Substitutions in a nanobody against a 20.8 kDa baculovirus protein

The target is the uncharacterized 20.8 kDa protein in the FGF-VUBI intergenic region of Autographa californica nuclear polyhedrosis virus.

Target sequence: MWTLQQPDLYAYAVHDGAKRTKIAAFDLDGTLISSKTRSKFPKNPDDWQLLPCAHKLKRLYELGYDLVVFTNQAHLGSGKIKASDLLYKLENIKKATGVPISFYVSPNKDEHRKPDTGMWREMAKQFTHIDKEQSFYVGDAAGRINLTTGQKDFSDSDRVFAKNLSLQFYTPEQFIQLDLDL

Starting nanobody, numbered sequentially along the chain: DVQLVESGGGLVQAGGSLRLSCAASGFTFSRYAMYWGRQAPGKGREWVSGIGRPRIFKAYASSVKGRFTISRDNAKNTLYLQMNNLKPEDTALYYCARVAPGLWDPRDVDYWGQGTQVTVSS

Predicted starting complex, target first:
Amino acid sequence: MWTLQQPDLYAYAVHDGAKRTKIAAFDLDGTLISSKTRSKFPKNPDDWQLLPCAHKLKRLYELGYDLVVFTNQAHLGSGKIKASDLLYKLENIKKATGVPISFYVSPNKDEHRKPDTGMWREMAKQFTHIDKEQSFYVGDAAGRINLTTGQKDFSDSDRVFAKNLSLQFYTPEQFIQLDLDL
Amino acid sequence: DVQLVESGGGLVQAGGSLRLSCAASGFTFSRYAMYWGRQAPGKGREWVSGIGRPRIFKAYASSVKGRFTISRDNAKNTLYLQMNNLKPEDTALYYCARVAPGLWDPRDVDYWGQGTQVTVSS
């Protein structure tokens, strides 16, 4: 069930009745999903596919992590997409992952938008204690420049978000290369 | 006064095993990702293995995967490398390294140890 906190924050907090202390947190676009049509701004709420990072979510859940997504969605705030279409998309993504996963969505340029930490603070209200040393954040907006092509990350908002929270940060490429619990 | 002190190197026959240790001091060990690297005679530095701040996250160079195991004991501030089925091409100076806080990239190492020599005879 989605909890709407005014137009400034949309939250879907899934809790399976067991309290945990470790958070595995992820960005959405470019991290857990991409467009099937390779669109930068997919129009169709069914235009998404899971990326390799998403295949590790079940194992993380089994290892005692609560799974959380933090996503900036400016098109929602501007009205270019409908909330109902976004929530439909996120619900289907959750079903496709097959694990309990919570979503926090920032539609506006306020304290909820990464790299500001408002979405984390709202998520943290669901917990009595979070072990930040065992928690981490994965995101593709790391401020990288590909020296061969000159391509830049869209921003550094994911890396700075993790820094502001004192969390271990991984890019999706780094995270994919990690072996879990060997 | 960050210190990383490696030990456990030596001479070993091909097919043998060694366990390297890296004693860490001067910082909160559990808050850092840690690496093992090596440098063979006449070659550049090679990244060998890394272990994350959540210690369940491990990575290996393709040349050692399946033969080497990285681990850490945060209570003892010690990083380990178990090396099995050693080959002459594993001969190198092995050193541990600390990654800058919150990062995971070989280019973000901020301290290296002095190293311990491993020599694998045929």
């Amino acid at each position: 069930m989605w909890t709407l906190q005014q137009p400034d924050l949309y939250a879907y907090a899934v809790h399976d009745g067991a309290k945990r202390t470790k958070i595995a947190a992820f960005d959405l676009d470019g991290t857990l999903i991409s467009s099937k049509t390779r669109s930068k701004f997919p129009k169709n709420p069914d235009d998404w596919q899971l990326l390799p990072c998403a295949h590790k979510l079940k194992r993380l859940y089994e290892l005692g992590y609560d799974l959380v997504v933090f996503t900036n969605q400016a098109h929602l705030g501007s009205g270019k997409i409908k909330a109902s279409d976004l929530l439909y998309k996120l619900e289907n993504i959750k079903k496709a992952t097959g694990v309990p996963i919570s979503f926090y969505v920032s539609p506006n340029k306020d304290e909820h938008r990464k790299p500001d930490t408002g979405m984390w603070r709202e998520m943290a209200k669901q917990f009595t204690h979070i072990d930040k040393e065992q928690s981490f954040y994965v995101g593709d907006a790391a401020g990288r420049i590909n020296l061969t092509t000159g391509q830049k990350d869209f921003s550094d908002s994911d890396r700075v978000f993790a820094k502001n929270l004192s969390l271990q940060f991984y890019t999706p490429e780094q995270f994919i290369q990690l072996d879990l619990d060997l | 006064d960050v210190q990383l002190v490696e030990s456990g190197g030596g001479l070993v026959q091909a097919g043998g095993s060694l366990r390297l240790s890296c004693a860490a001091s001067g910082f909160t060990f559990s808050r850092y990702a840690m690496y093992w690297g090596r440098q063979a005679p006449g070659k550049g530095r090679e990244w060998v293995s890394g272990i994350g701040r959540p210690r369940i996250f491990k990575a290996y160079a393709s040349s050692v995967k399946g033969r080497f195991t990285i681990s850490r004991d945060n209570a003892k501030n010690t990083l380990y490398l178990q090396m099995n089925n050693l080959k002459p091409e594993d001969t190198a100076l092995y050193y541990c390294a600390r990654v800058a806080p919150g990062l995971w990239d070989p280019r973000d190492v901020d301290y290296w140890g002095q190293g311990t020599q491993v020599t694998v005879s045929s």

All structures here are predictions, and each effect is computed from the modelled interface rather than measured.

The first design puts L103V/D108Y into the nanobody's CDR3, and the predicted effect is probably negative. It shortens a hydrophobic side chain and replaces an acid with an aromatic ring. Neither this design nor the starting nanobody has a reliable position on the target, so contacts cannot explain the difference. The starting sequence remains the baseline.

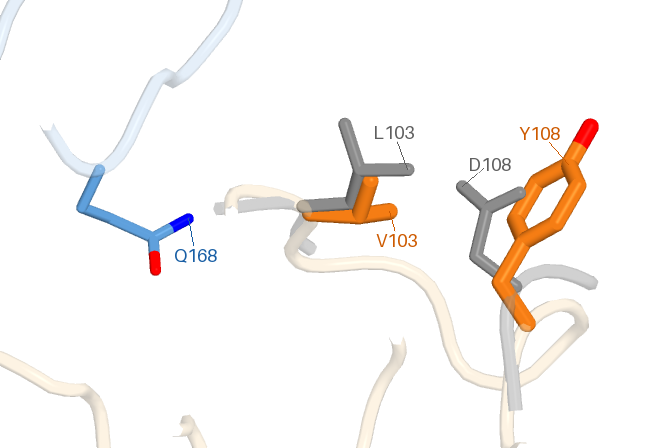
Nanobody L103V/D108Y near target Q168, with old side chains in gray, new ones in orange and the target in blue. In every panel, a dashed line is a polar contact in that particular model; only those that persist from model to model count as bonds in the text.

R53N/W104Y also has a predicted effect that is probably negative. CDR2 loses a positive charge at 53, and CDR3 gets a smaller, more polar ring at 104. The binding mode is still unresolved, and neither substitution is kept.

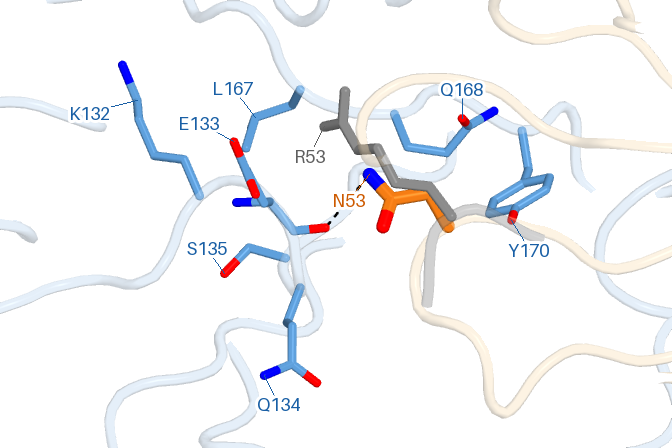
Nanobody R53N, with nearby target residues including K132, E133, Q134 and Q168.

For D108Y alone, the prediction again leans negative. This suggests that tyrosine offers nothing over aspartate at this CDR3 position even with nanobody L103 intact, though there are no trustworthy contacts to say why.

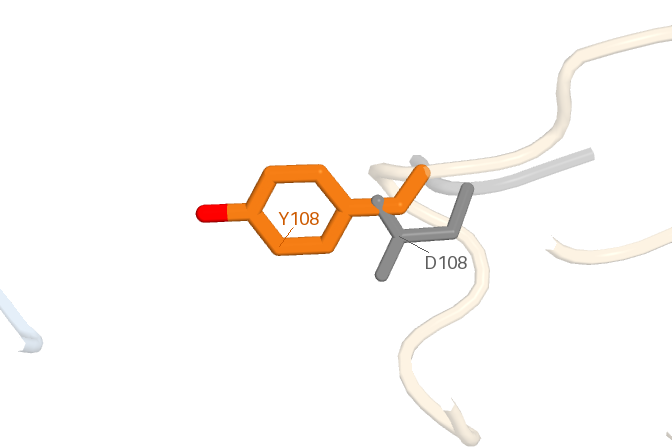
Nanobody D108Y, with no target residue close enough to be drawn.

F57Y/L103H likely has a negative predicted effect against the starting sequence. Both substitutions make a hydrophobic side chain more polar, adding a hydroxyl in CDR2 and an imidazole in CDR3. The nanobody's placement stays uncertain, and the two contributions cannot be separated.

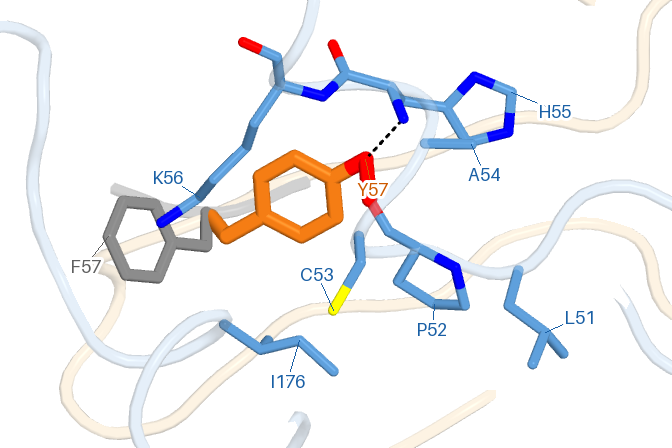
Nanobody F57Y, with the old binder laid onto the new pose, near target residues including L51, H55, K56 and I176.

With P101I/L103G, the computed effect is probably negative. Removing a proline and adding a glycine could loosen CDR3, making it costlier to order on binding. That is only an inference from general chemistry, since neither version docks convincingly.

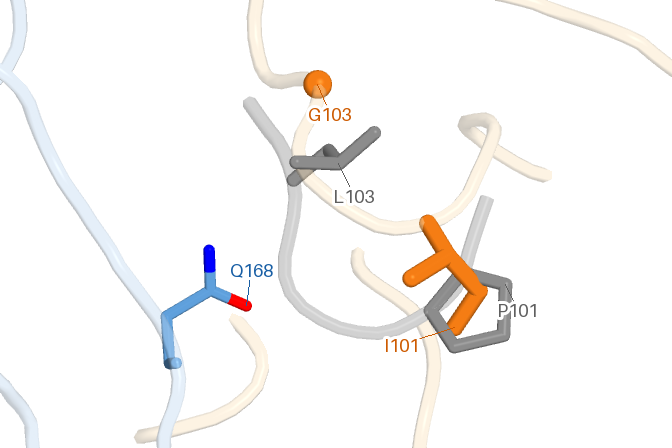
Nanobody P101I/L103G beside target Q168.

L103N/D105Y comes out as probably negative in the prediction too. CDR3 trades a leucine for a polar amide and an aspartate for a bulky ring, without settling anywhere definite on the target. The baseline is still the starting sequence.

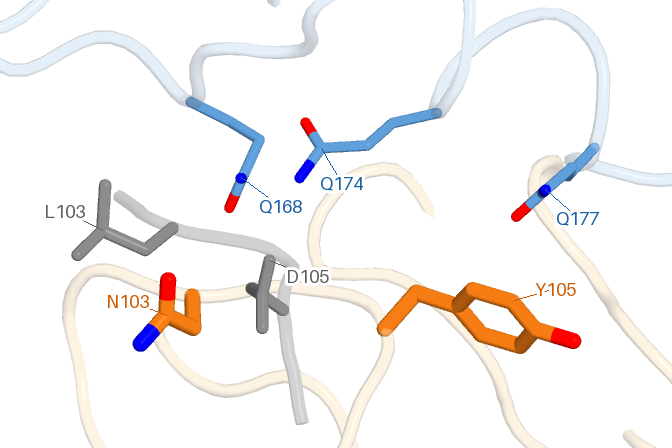
Nanobody L103N/D105Y with target Q168, Q174 and Q177.

F57M has a positive predicted effect and becomes the baseline. Where the starting nanobody has no dependable binding mode, this one does, with M57 in CDR2 resting against target F136, L178 and L180. Methionine is hydrophobic like phenylalanine but slimmer and more flexible, so it plausibly adapts to this nonpolar patch better than a rigid ring. As the only substitution, it gets the credit.

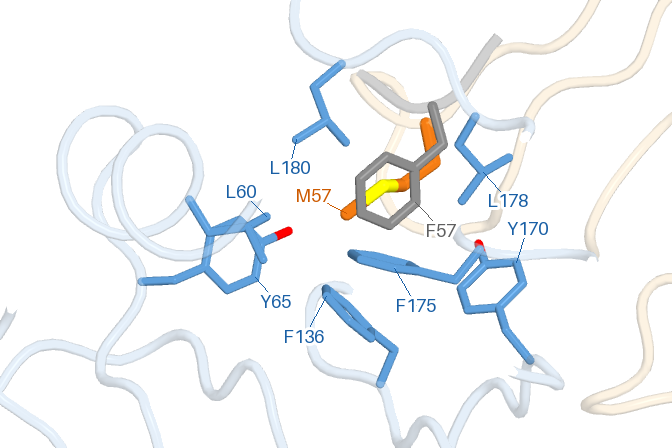
Nanobody F57M among target residues including F136, Y170, L178 and L180.

For I56V/M57F, the predicted effect is negative. In the baseline, nanobody I56 lies against target L63 and Y65 while M57 covers the patch around target F136. With 56 shortened and the ring back at 57, the defined binding mode disappears. Undoing the helpful methionine could be enough to explain this, so valine's own effect is unknown. The baseline keeps I56 and M57.

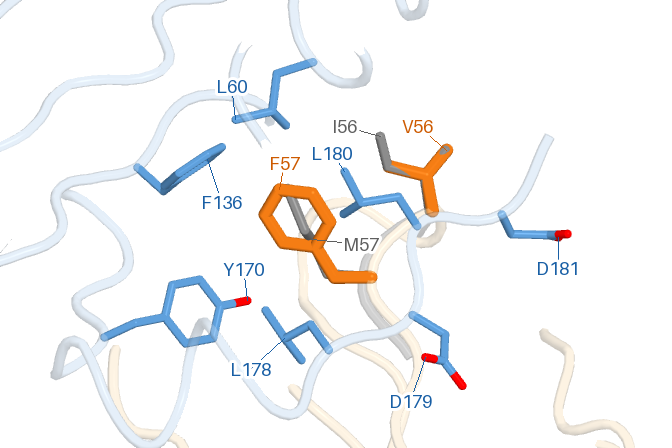
Nanobody I56V/M57F with target residues including F136, L178, L180 and D181.

M57L/V109I gives a positive predicted effect, and both substitutions carry forward. Nanobody L57 still meets target F136 and L178, and now touches Y170 in place of L180. Nearby, nanobody P54 gains contact with target F136 and Q168, and the backbone of nanobody R55 hydrogen bonds to target Q134, although nanobody R53 stops packing against target E133. Position 109 in CDR3 has no consistent target contact with either residue. Leucine is therefore the likelier cause, perhaps because its compact branched shape seats CDR2 better, but no design isolates it.

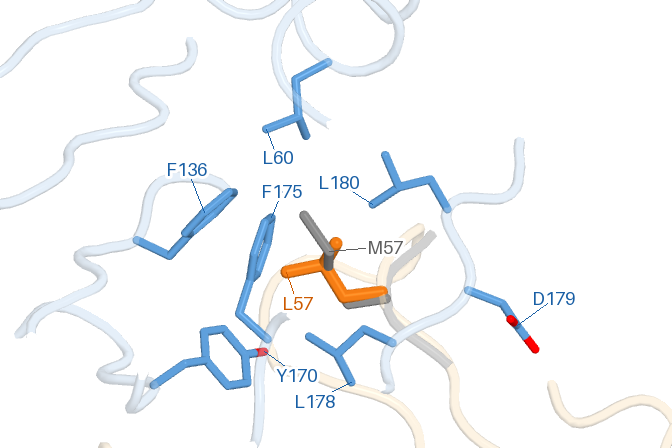
Nanobody M57L with target residues including F136, Y170, L178 and L180.

The predicted effect of L57D/W104Q is strongly negative. Baseline L57 sits on target F136, Y170 and L178, while W104 in CDR3 lies against target Y170, Q174 and L178 and bonds to Q174 through its backbone. After the substitutions, the nanobody can no longer be placed reliably. Burying a charge at 57 would be costly, and glutamine lacks tryptophan's broad nonpolar face, so either could be responsible. Both are dropped.

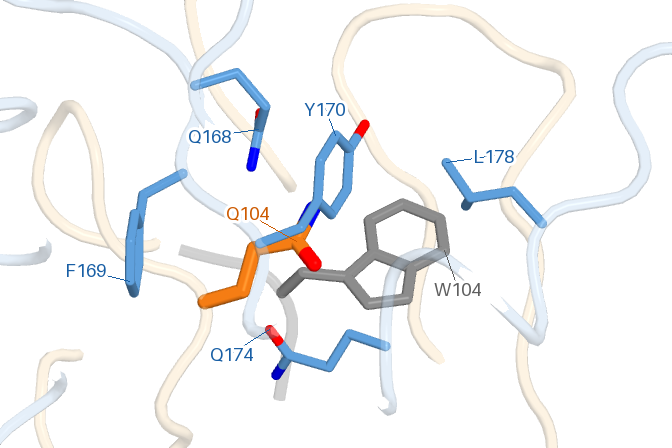
Nanobody W104Q with target Q168, F169, Y170, Q174 and L178.

A33T/I56W likewise has a large negative predicted effect and is not kept. Nanobody A33 in CDR1 only grazes target Q168. Nanobody I56 is much more involved, contacting target L63, Y65, D181 and L182 and pairing its backbone with that of D181. The new design has no clear binding mode. Tryptophan may be too bulky to preserve that arrangement, although a contribution from threonine cannot be excluded.

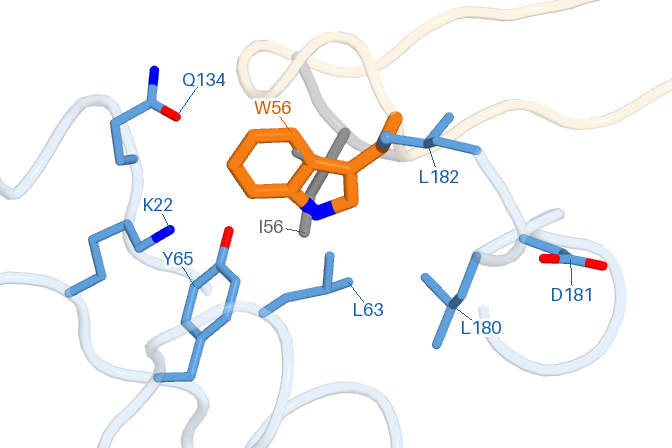
Nanobody I56W with target residues including L63, Y65, D181 and L182.

W104F by itself is negative in the prediction. Phenylalanine retains the contacts with target Y170 and L178 and the backbone hydrogen bond to Q174, but it no longer packs against Q174. Nanobody R55 also loses its backbone bond to target Q134. New contacts from nanobody R53, L57 and Y60 to target Q168, L180 and D179, respectively, do not compensate. The larger indole seems to cover this surface better, and W104 stays.

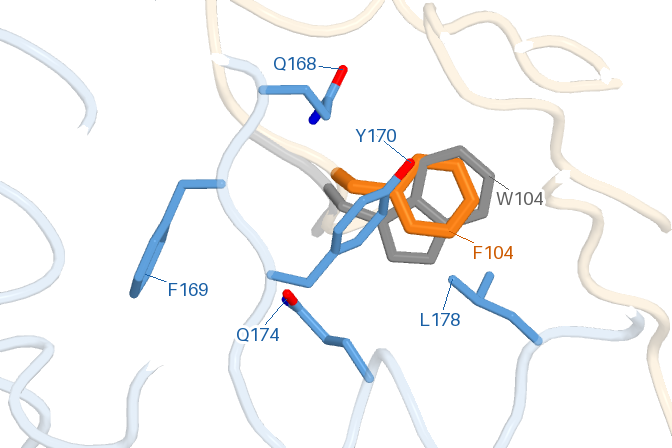
Nanobody W104F with target Q168, F169, Y170, Q174 and L178.

With R53K/A59Q, the predicted effect is positive, and this CDR2 pair joins the baseline. Nanobody R53 hydrogen bonds to the backbone of target K132 and S166, and through its own backbone to target Q134. Lysine gives up K132, keeps the other bonds, and adds both packing and a backbone hydrogen bond with target Q168. At 59, alanine only brushes target Q177 and L178, whereas the longer glutamine rests against Q177.

Elsewhere, framework Y60 gains packing and a backbone bond with target D179, while the salt bridge from nanobody K58 to target D181 and the backbone bond from nanobody W104 to target Q174 are lost. A closer fit at both ends of CDR2 may outweigh those losses, but neither substitution can be credited alone.

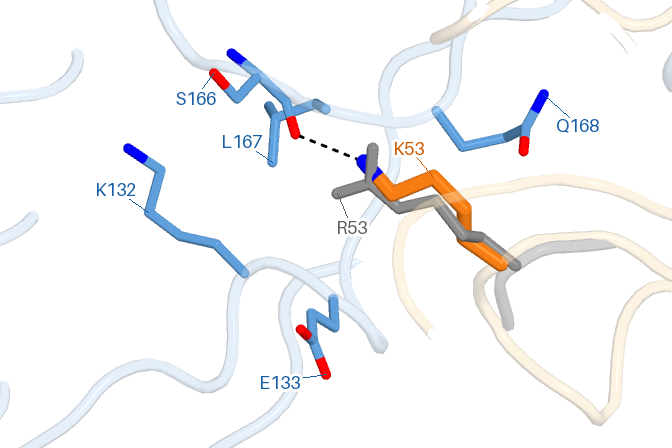
Nanobody R53K with target K132, E133, S166, L167 and Q168.

L57F/Q59A produces a strongly negative predicted effect. The ring at 57 actually touches more of the target, adding L60, F175 and L180 to F136, Y170 and L178. However, nanobody K53 loses its backbone bonds to target Q134 and Q168, and nanobody P54 comes off target F136. Alanine at 59 again makes only glancing contact, while nanobody K58 picks up target L182. One reading, consistent with the earlier phenylalanine designs, is that the ring fits only by displacing the neighboring loop. Losing the glutamine may also matter, and the baseline is unchanged.

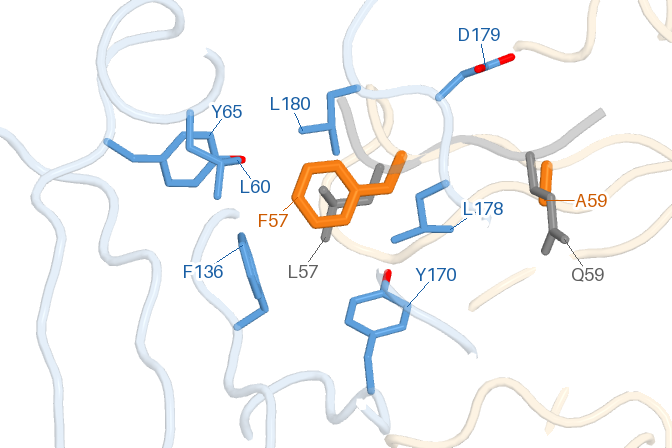
Nanobody L57F/Q59A with target residues including L60, F136, Y170, L178 and L180.

For R55F, the computed effect is large and negative, so arginine stays. Baseline R55 in CDR2 bonds to target Q134 through its backbone, which phenylalanine could in principle also do, yet the nanobody's placement becomes uncertain. The contacts do not explain this. The loop may need a polar or charged residue here, or may not tolerate a ring.

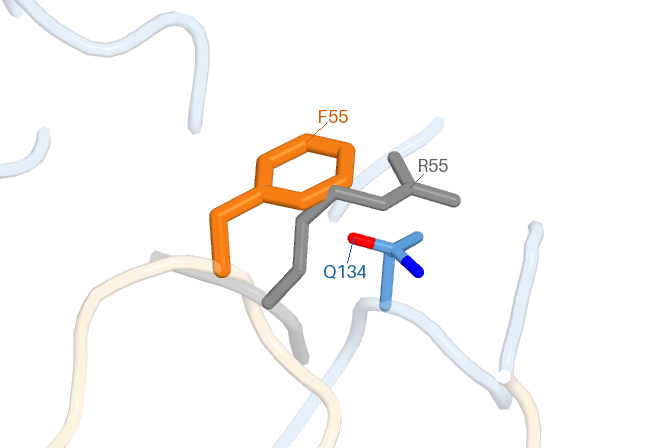
Nanobody R55F beside target Q134.

The best design overall carries R53K/F57L/A59Q/V109I. Its predicted effect relative to the start is strongly positive, and confidence in its modelled interface is moderate.

Final nanobody: DVQLVESGGGLVQAGGSLRLSCAASGFTFSRYAMYWGRQAPGKGREWVSGIGKPRILKQYASSVKGRFTISRDNAKNTLYLQMNNLKPEDTALYYCARVAPGLWDPRDIDYWGQGTQVTVSS

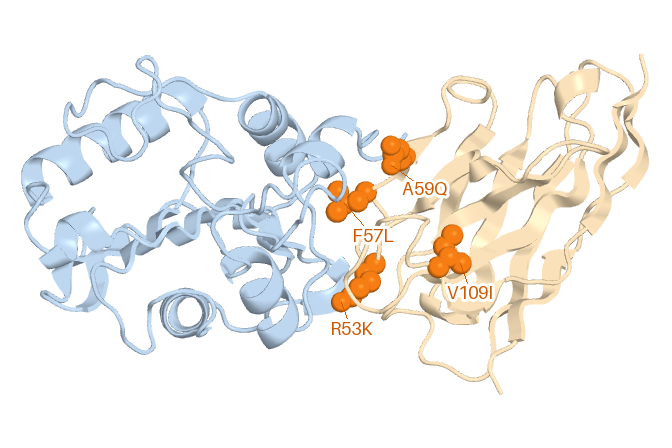
The whole final complex, with the target in pale blue, the nanobody in pale orange and the side chains of R53K/F57L/A59Q/V109I as orange spheres.

Against this target, the predictions favor an interface carried mainly by CDR2. Nanobody position 57 does best with a nonaromatic hydrophobic side chain, leucine or methionine, on the patch around target F136 and L178. Isoleucine at 56 suits target L63 and Y65, and the backbones of nanobody I56 and K58 pair with those of target D181 and D179. Nanobody K53, P54 and R55 hold the loop against the region of target Q134 and Q168, and glutamine at 59, favored together with K53, reaches target Q177. Outside CDR2, tryptophan at 104 covers target Y170, Q174 and L178, the backbones of nanobody G102 and L103 bond to target F169 and Q168, and framework Y60 and K65 engage target D179.

The predictions argue against phenylalanine at 55 and a smaller side chain at 104. They also disfavor an aromatic ring at 57 and, from paired substitutions only, an acid at 57 or tryptophan at 56. Extra hydrophobic contact appears worthwhile only when the rest of CDR2 keeps its backbone hydrogen bonds to the target.